# Mutating an antibody Fv against an XRE family regulator

The site posed a problem of mixed chemistry: nonpolar helical surface lay among lysine, arginine and glutamate side chains, so a binder had to cover hydrophobic groups while accommodating charges of both signs. The target was an XRE family transcriptional regulator from Bradyrhizobium canariense, possibly a single domain of it. All structures and outcomes here were computed by a predictive model, and none was measured experimentally.

Target sequence: MMSTKKKLPANRLPNADEYQLKAALIVQLKRLMAEREVTQTEAAKLVGVKQPKISKLLQGQFKLVSVEKLLRMLAAFDQDVEIKIKPHRKRGEGGRITFIRA

Starting Fv: VH: EVQLVQSGAEVKKPGESLKISCKGSGYRFTNYAIGWVRQMPGKGLEWMGIINPADSDTRYSPSFQGQVTISADKSISTAYLQWSSLKASDTAMYYCARFNHLIDAFDFWGQGTLVTVSS VL: DIVMTQSPDSLAVSLGERATINCKSSQSLFDRTFMINLLAWYQQKPGQPPKLLIYWASYRFSGVPDRFSGSGSGTDFTLTISSLQAEDVAVYYCQQSDELPFTFGQGTKVEIK

In silico complex, binder last:
């Protein structure tokens, strides 16, 4: 009936899901800065980092920033962050980490 | 409040020069690029070019390269569009608009400057 | 240059009904750095300058009523007005900001039927 071909348990590139999550969180930061007319200097002060760190994030250089840090930056912009965990539909495949815009 | 206020309507003859202006207020002028958009009577929107007032980096649509000059004077928060020799085909509405690199869009627009070029 | 093609050129819709405008780009507008599509929608009412409605294909700009929504990715995009109001009579333009020169679609005129 169905193929019984088992996918190799992903040596799933943690960077792929992590990159996508970080990009999505920074997209929210960009949206909030634009909506509120906040400069990079003002954003840096609000979130408690130096301005060059904000500049690097906005240019797409965010490999080293943690997801936790990005969540704290969004919280500093008065955002509530909710984390929803649900079972993956197939046991043994490993789950996915995704961003869902509200 | 972010505003872009353009200079008033112009009636000109072919061959004359013209410089129209766009003054930004309510925001840090050098943090945003200013684009110019032409709308010929009854037609759609055409992007002409864009300037970053911070360093005067200026980019033109190929259709307008060499036809107009875009400039800015950041000390008075003003961008300019100018022609050295107007043609009747330059008759159009000209808009300036602020480009917001955070969201990759023209978020605020001037009221437009109508330029009429006729004999 | 990226060619932006809208359909239809004009559209008549009854008050309270759904209006749908399509925009197709000659190449993908997907930005791999931030995983977003570099496509904006503008509204131009008669005698007025354009006004930003949607950026990044699906994000509503501040102050835009939630009956306006954008969708699509890659090369195919849609603007939807879920319940047309009288004040929505306008010409609508899509615009790509993926590469210079920035280019607009030819516009779609929306009228009340």
């Amino acid at each position: 009936m169905m193929s019984t071909k088992k996918k190799l348990p992903a040596n799933r590139l943690p960077n792929a899901d992590e990159y996508q999550l970080k990009a999505a969180l920074i997209v929210q930061l960009k949206r909030l800065m634009a909506e509120r007319e906040v400069t990079q200097t003002e954003a840096a002060k609000l979130v408690g980092v130096k301005q060059p760190k904000i500049s690097k994030l906005l240019q797409g250089q965010f490999k080293l920033v943690s997801v936790e840090k990005l969540l704290r930056m969004l919280a500093a912009f008065d955002q509530d962050v909710e984390i929803k965990i649900k079972p993956h539909r197939k046991r043994g495949e490993g789950g996915r980490i995704t961003f869902i815009r509200a | 409040e972010v505003q872009l206020v353009q200079s008033g309507a112009e009636v000109k003859k072919p061959g004359e020069s013209l410089k129209i202006s766009c003054k930004g207020s309510g925001y840090r002028f050098t943090n945003y690029a200013i684009g110019w958009v032409r709308q010929m009577p009854g037609k759609g929107l055409e992007w002409m070019g864009i300037i970053n007032p911070a360093d005067s980096d200026t980019r033109y649509s190929p259709s307008f390269q060499g036809q107009v000059t875009i400039s800015a004077d950041k000390s008075i928060s003003t961008a300019y569009l100018q022609w050295s020799s107007l043609k009747a085909s330059d008759t159009a509405m000209y808009y300036c608009a602020r480009f917001n690199h955070l969201i990759d869009a023209f978020d605020f627009w001037g009221q437009g400057t109508l330029v009429t070029v006729s004999s | 240059d990226i060619v932006m093609t809208q359909s239809p050129d004009s559209l008549a819709v009854s008050l309270g009904e759904r209006a749908t405008i399509n925009c197709k780009s000659s190449q993908s507008l997907f930005d791999r750095t931030f995983m977003i599509n570099l496509l904006a929608w503008y509204q131009q009412k008669p005698g007025q300058p354009p006004k930003l409605l949607i950026y990044w294909a699906s994000y509503r700009f501040s102050g835009v009523p939630d009956r306006f929504s954008g969708s699509g990715s890659g090369t195919d995009f849609t603007l939807t007005i879920s319940s047309l109001q009288a004040e929505d009579v306008a010409v609508y333009y899509c615009q790509q900001s993926d590469e210079l020169p920035f280019t607009f679609g030819q516009g779609t005129k929306v009228e009340i039927k």

Antibody residues carry the label VH or VL and are numbered sequentially along each chain; unlabelled residues belong to the target. Each step was made on, and compared with, the best design up to that point, called the parent sequence.

## 1. VL Arg32→Gln

VL Arg32, in CDR-L1, only grazed Tyr19. The calculation showed no real preference between it and glutamine, and the parent sequence was kept. Glutamine made the same marginal contact, suggesting that the positive charge contributed little.

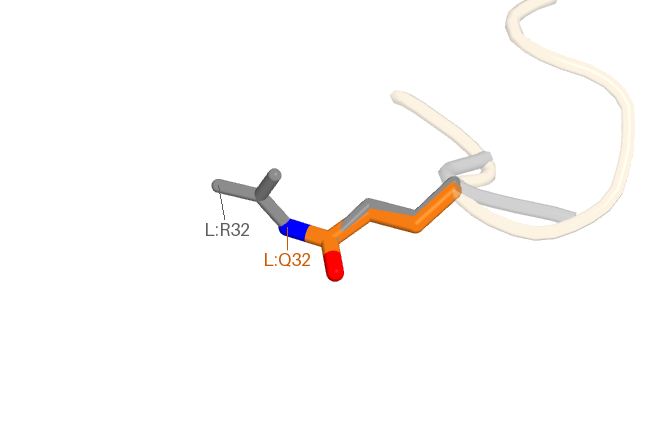
VL Arg32→Gln, with no target residue close enough to draw; close-ups show the old side chain in gray, the new one in orange and target residues in blue. These views use one predicted model apiece and draw its polar contacts as dashes; the text goes by what most predictions agree on, which may be fewer bonds.

## 2. VL Tyr59→Glu

In CDR-L2, VL Tyr59 hydrogen-bonded to Gln28 and Arg101 and lay against Arg31 and Arg101. The mutation was predicted to destabilize the complex and was dropped. Glutamate formed a salt bridge with Arg101 but lost the other contacts, and VL Ser58 lost a hydrogen bond to that arginine. One charge pair apparently could not replace a ring that both packed and hydrogen-bonded.

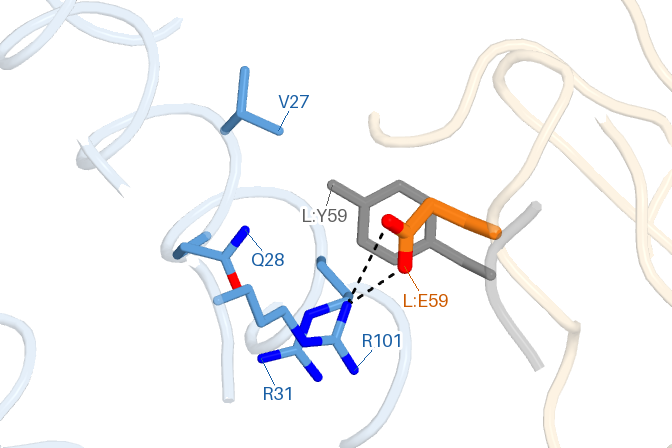
VL Tyr59→Glu with target Val27, Gln28, Arg31 and Arg101.

## 3. VL Phe34→Tyr

VL Phe34 reached from CDR-L1 into a pocket lined by Ile26, Val27, Lys30, Leu58, Gly60 and Phe62. Tyrosine underperformed in silico and was not retained. It hydrogen-bonded to the backbone of Leu57, Leu58 and Gly60 but no longer packed against the latter two. Those bonds may not have repaid the cost of stripping water from a hydroxyl.

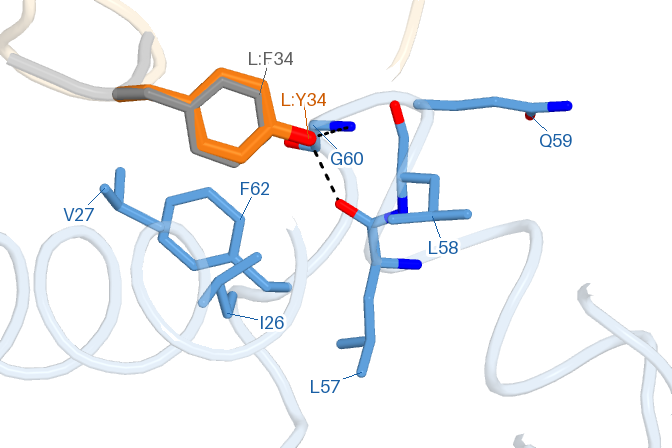
VL Phe34→Tyr with target Ile26, Val27, Leu57, Leu58, Gly60 and Phe62.

## 4. VL Ser58→Asp

VL Ser58, in CDR-L2, held Arg101 through backbone and side-chain hydrogen bonds. The calculation favored aspartate, and this variant became the parent sequence. The backbone bond persisted while the side chain gained a salt bridge with Arg101. The likely advantage was a complementary charge added without sacrificing packing.

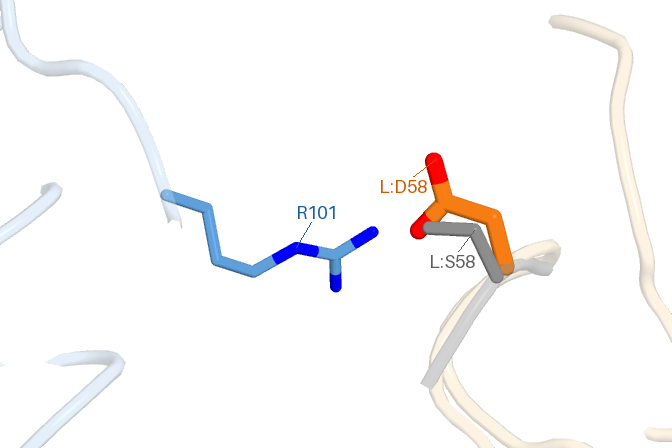
VL Ser58→Asp with target Arg101.

## 5. VH Tyr32→His / VL Tyr55→Ala

VH Tyr32, in CDR-H1, hydrogen-bonded to Glu37, while the framework residue VL Tyr55 brushed Arg31. The pair was inferior by the score and was discarded. Histidine scarcely reached Glu37, and alanine made no steady contact. New packing by VH Val2 on Glu37 and VL Trp56 on Arg31 evidently did not compensate, though neither mutation could be blamed individually.

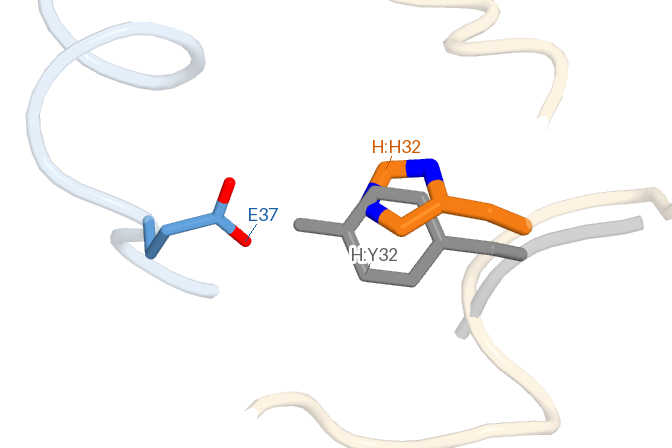
VH Tyr32→His with target Glu37.

## 6. VH Leu102→Tyr / VL Tyr55→Gln

In CDR-H3, VH Leu102 nestled against Lys30, Met33, Ala34 and Leu58, with a backbone hydrogen bond to Lys30; VL Tyr55 lightly touched Arg31. Together the mutations were predicted to destabilize the complex greatly, so the parent sequence stayed. The new tyrosine kept the backbone bond but lost packing on Lys30, and glutamine had no steady target contact. The ring may have fitted poorly, but the two effects were not separated.

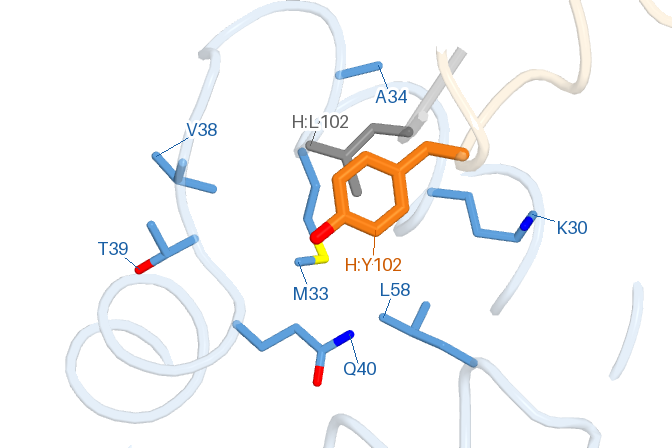
VH Leu102→Tyr with target Lys30, Met33, Ala34, Gln40 and Leu58.

## 7. VH Leu102→Gln

This step changed only VH Leu102, the residue covering Lys30, Met33, Ala34 and Leu58. Glutamine was strongly disfavored by the calculation and was rejected. The backbone bond to Lys30 survived, but all the side-chain packing disappeared. A polar amide probably made a poor partner for this largely nonpolar patch.

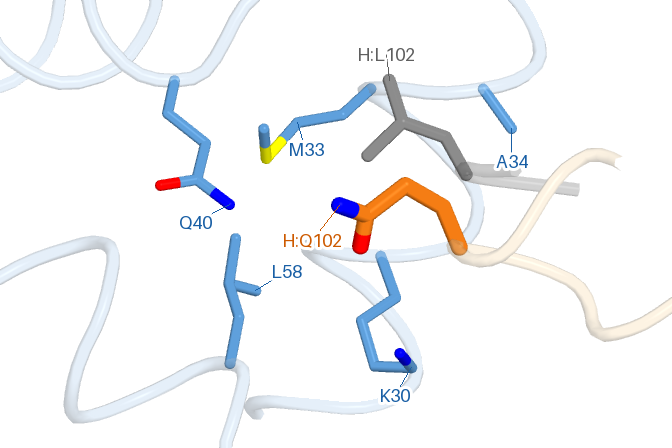
VH Leu102→Gln with target Lys30, Met33, Ala34, Gln40 and Leu58.

## 8. VH Tyr27→Gln / VH Leu102→Gln

The same replacement of the packed leucine was combined with a mutation of VH Tyr27, a CDR-H1 residue at the fringe of Glu37. The variant underperformed in silico and was set aside. VH Gln27 had no steady contact, and VH Gln102 packed only on Lys30 and Met33. VH Arg28 gained a salt bridge with Glu42 and a hydrogen bond to the Glu37 backbone, which may have softened the loss relative to step 7.

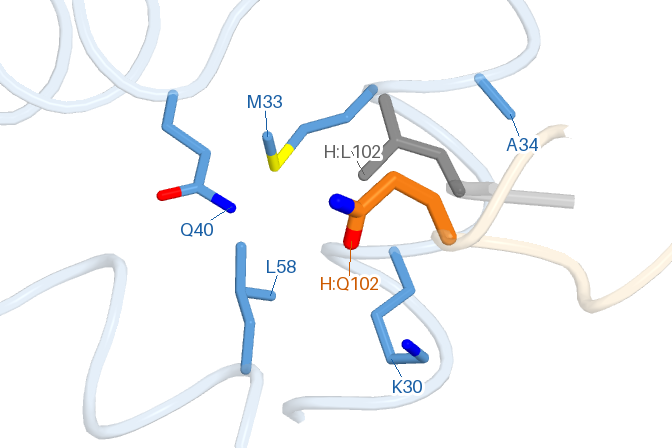
VH Leu102→Gln in the double mutant, with target Lys30, Met33, Ala34, Gln40 and Leu58.

## 9. VH Asp107→Asn / VL Met35→Ile

VH Asp107, in CDR-H3, sat near the similarly charged Glu37, and VL Met35, in CDR-L1, rested on Gln20. The pair was predicted to stabilize the complex, and both mutations were carried forward. Asparagine removed the like-charge pairing, while isoleucine spread across Tyr19, Gln20 and Ala23. Either or both could have accounted for the gain, which came despite VH Tyr32 losing its hydrogen bond to Glu37.

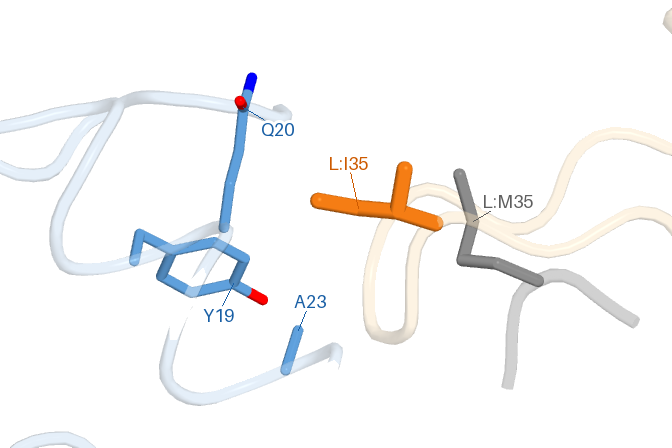
VL Met35→Ile with target Tyr19, Gln20 and Ala23.

## 10. VH Ser56→Gly

VH Ser56, in CDR-H2, had no steady contact with the target. Glycine was about equal by the score, leaving the parent sequence unchanged. It made no contact either, consistent with a position outside the interface.

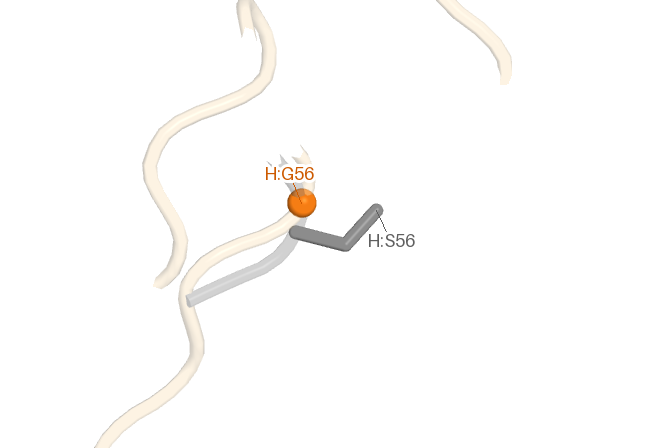
VH Ser56→Gly, with no target residue close enough to draw.

## 11. VL Asp98→Ala

VL Asp98, in CDR-L3, also lacked a steady target contact. Alanine outperformed it in silico and entered the parent sequence. The new residue formed no lasting contact, so the contacts did not explain the improvement.

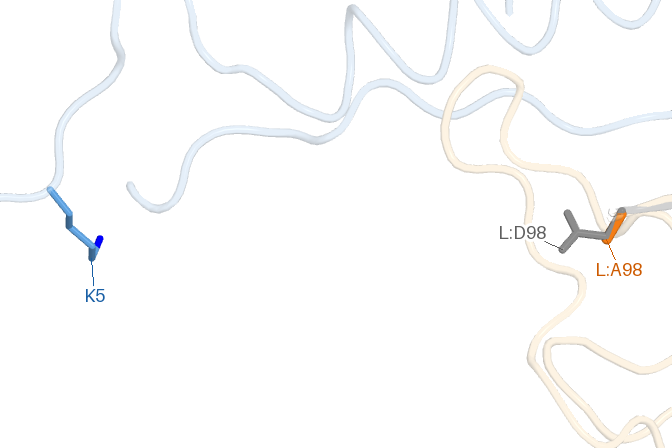
VL Asp98→Ala with target Lys5.

## 12. VL Phe34→Val / VL Tyr59→Arg

VL Phe34 filled its pocket, now also touching Gln59, while VL Tyr59 hydrogen-bonded to Gln28 and packed against Arg31 and Arg101. The double mutant was far inferior by the score and was abandoned. The model could not place it confidently, so no new contacts could be assigned. Plausibly, valine underfilled the pocket, arginine repelled the target's arginines, or both.

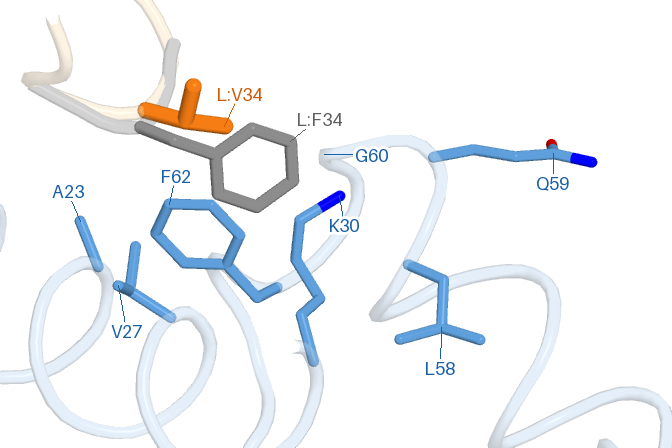
VL Phe34→Val, with the variant laid onto the earlier design's pose, beside target Val27, Lys30, Leu58, Gly60 and Phe62.

## 13. VL Tyr55→Arg

In the current parent sequence, VL Tyr55 both packed against Glu35 and hydrogen-bonded to it. The calculation heavily disfavored arginine, and tyrosine stayed. Arginine merely skimmed Arg31 and Glu35, forming no salt bridge. VH Tyr32 regained its bond to Glu37, but VH Val2, VH Ile103 and VL Phe34 lost packing on Glu37, Ala34 and Lys30, respectively. The ring may have helped seat both chains, and a positive charge near Arg31 may have added repulsion.

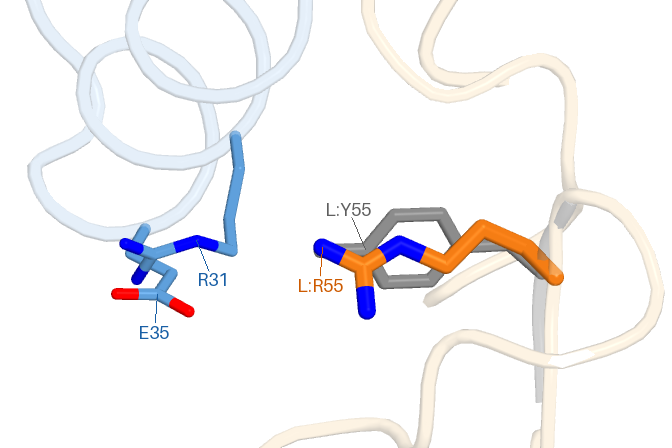
VL Tyr55→Arg with target Arg31 and Glu35.

## 14. VL Arg32→Tyr / VL Asp58→Asn

VL Arg32 made glancing contact with Tyr19, and VL Asp58 formed the salt bridge with Arg101. The variant performed about the same in silico and was not adopted. Tyrosine packed on Leu8 and Pro9, while asparagine retained the backbone bond but exchanged the salt bridge for a hydrogen bond. A gain may have offset a loss, or both effects may have been small.

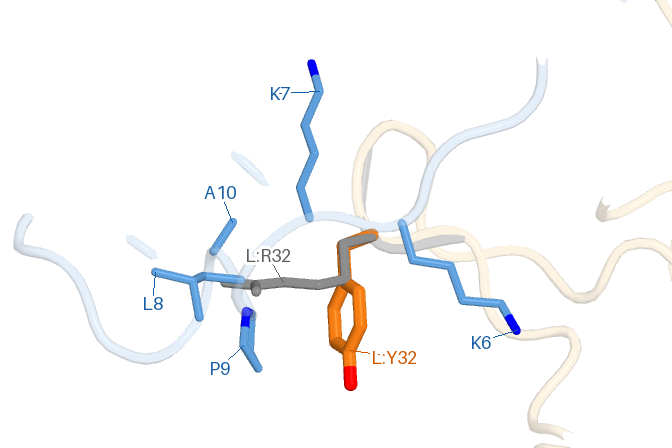
VL Arg32→Tyr, with the old binder laid onto the new pose, beside target Lys7, Leu8, Pro9 and Ala10.

## 15. VH Phe108→Tyr

VH Phe108, in CDR-H3, was only just in contact with Glu37. Predicted stability was essentially unchanged with tyrosine, and the parent sequence stood. The contact remained marginal, suggesting that the hydroxyl found no useful partner on the target.

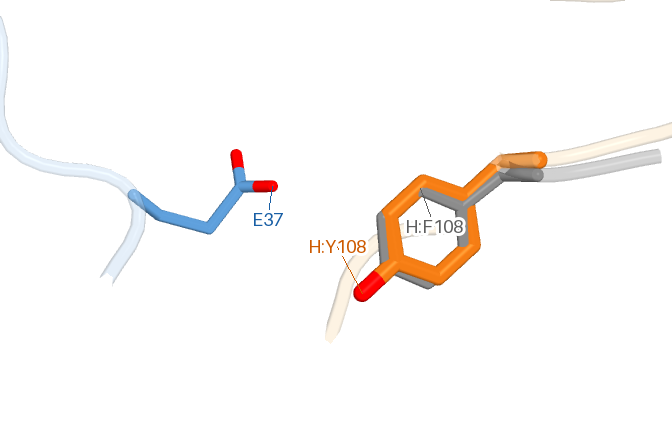
VH Phe108→Tyr with target Glu37.

## 16. VL Phe34→Ile

VL Phe34 contacted Ile26, Val27 and Lys30 on one helix, along with Leu58, Gln59, Gly60 and Phe62. Isoleucine was disfavored by the calculation and was not kept. It reached only Val27 and Lys30. Hydrophobicity alone seemed insufficient, since the shorter, branched side chain could not span the pocket.

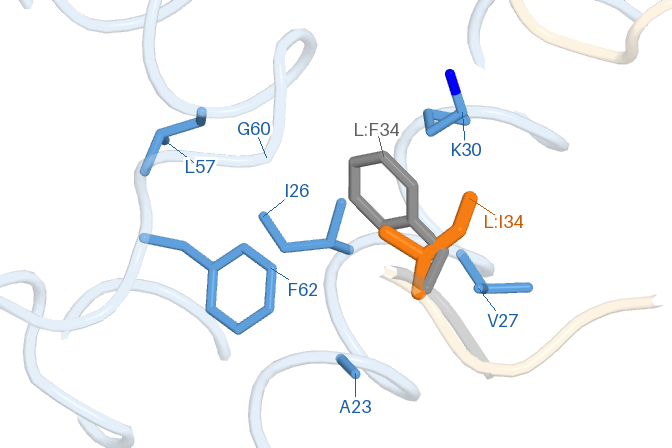
VL Phe34→Ile with target Ile26, Val27, Lys30, Gly60 and Phe62.

## What the predictions favored

The best design came from step 11 and carried VH Asp107→Asn / VL Met35→Ile / VL Ser58→Asp / VL Asp98→Ala. It far outperformed the starting Fv in silico, and its interface was modelled with confidence.

Final Fv: VH: EVQLVQSGAEVKKPGESLKISCKGSGYRFTNYAIGWVRQMPGKGLEWMGIINPADSDTRYSPSFQGQVTISADKSISTAYLQWSSLKASDTAMYYCARFNHLIDAFNFWGQGTLVTVSS VL: DIVMTQSPDSLAVSLGERATINCKSSQSLFDRTFIINLLAWYQQKPGQPPKLLIYWADYRFSGVPDRFSGSGSGTDFTLTISSLQAEDVAVYYCQQSAELPFTFGQGTKVEIK

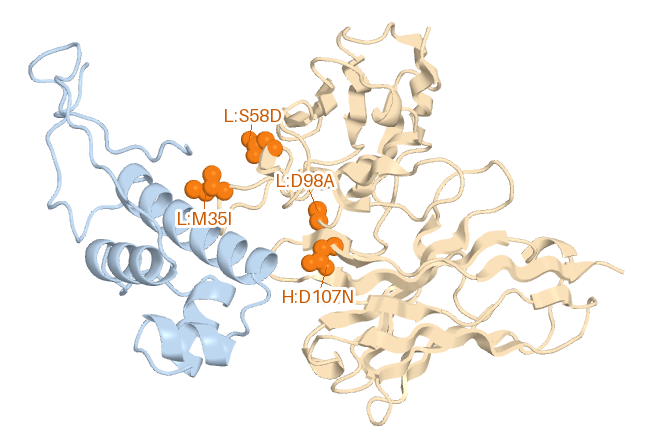
The final complex, with the target in pale blue, the binder in pale orange and side chains that differ from the start as orange spheres.

The predictions favored two hydrophobic anchors: phenylalanine at VL 34, in the pocket between Val27 and Phe62, and leucine at VH 102, against Lys30, Met33, Ala34 and Leu58. Around them, they favored tyrosines that both packed and hydrogen-bonded, at VL 55 facing Glu35 and at VL 59 facing Gln28 and Arg31. VL Trp56 on Val27, Lys30 and Arg31 and the VH Arg98 salt bridge with Glu37 also belonged to the interface but were never varied.

Aspartate was preferred to serine at VL 58, opposite Arg101. Neutral VH Asn107 near Glu37 and nonpolar VL Ile35 against Tyr19 and Gln20 were favored as a pair, and VL Ala98 helped for reasons that remained unclear. The changes to avoid, by these predictions, were shrinking or hydroxylating VL Phe34, making VH Leu102 polar, and trading either VL tyrosine for a charged residue, even where an opposite charge lay nearby.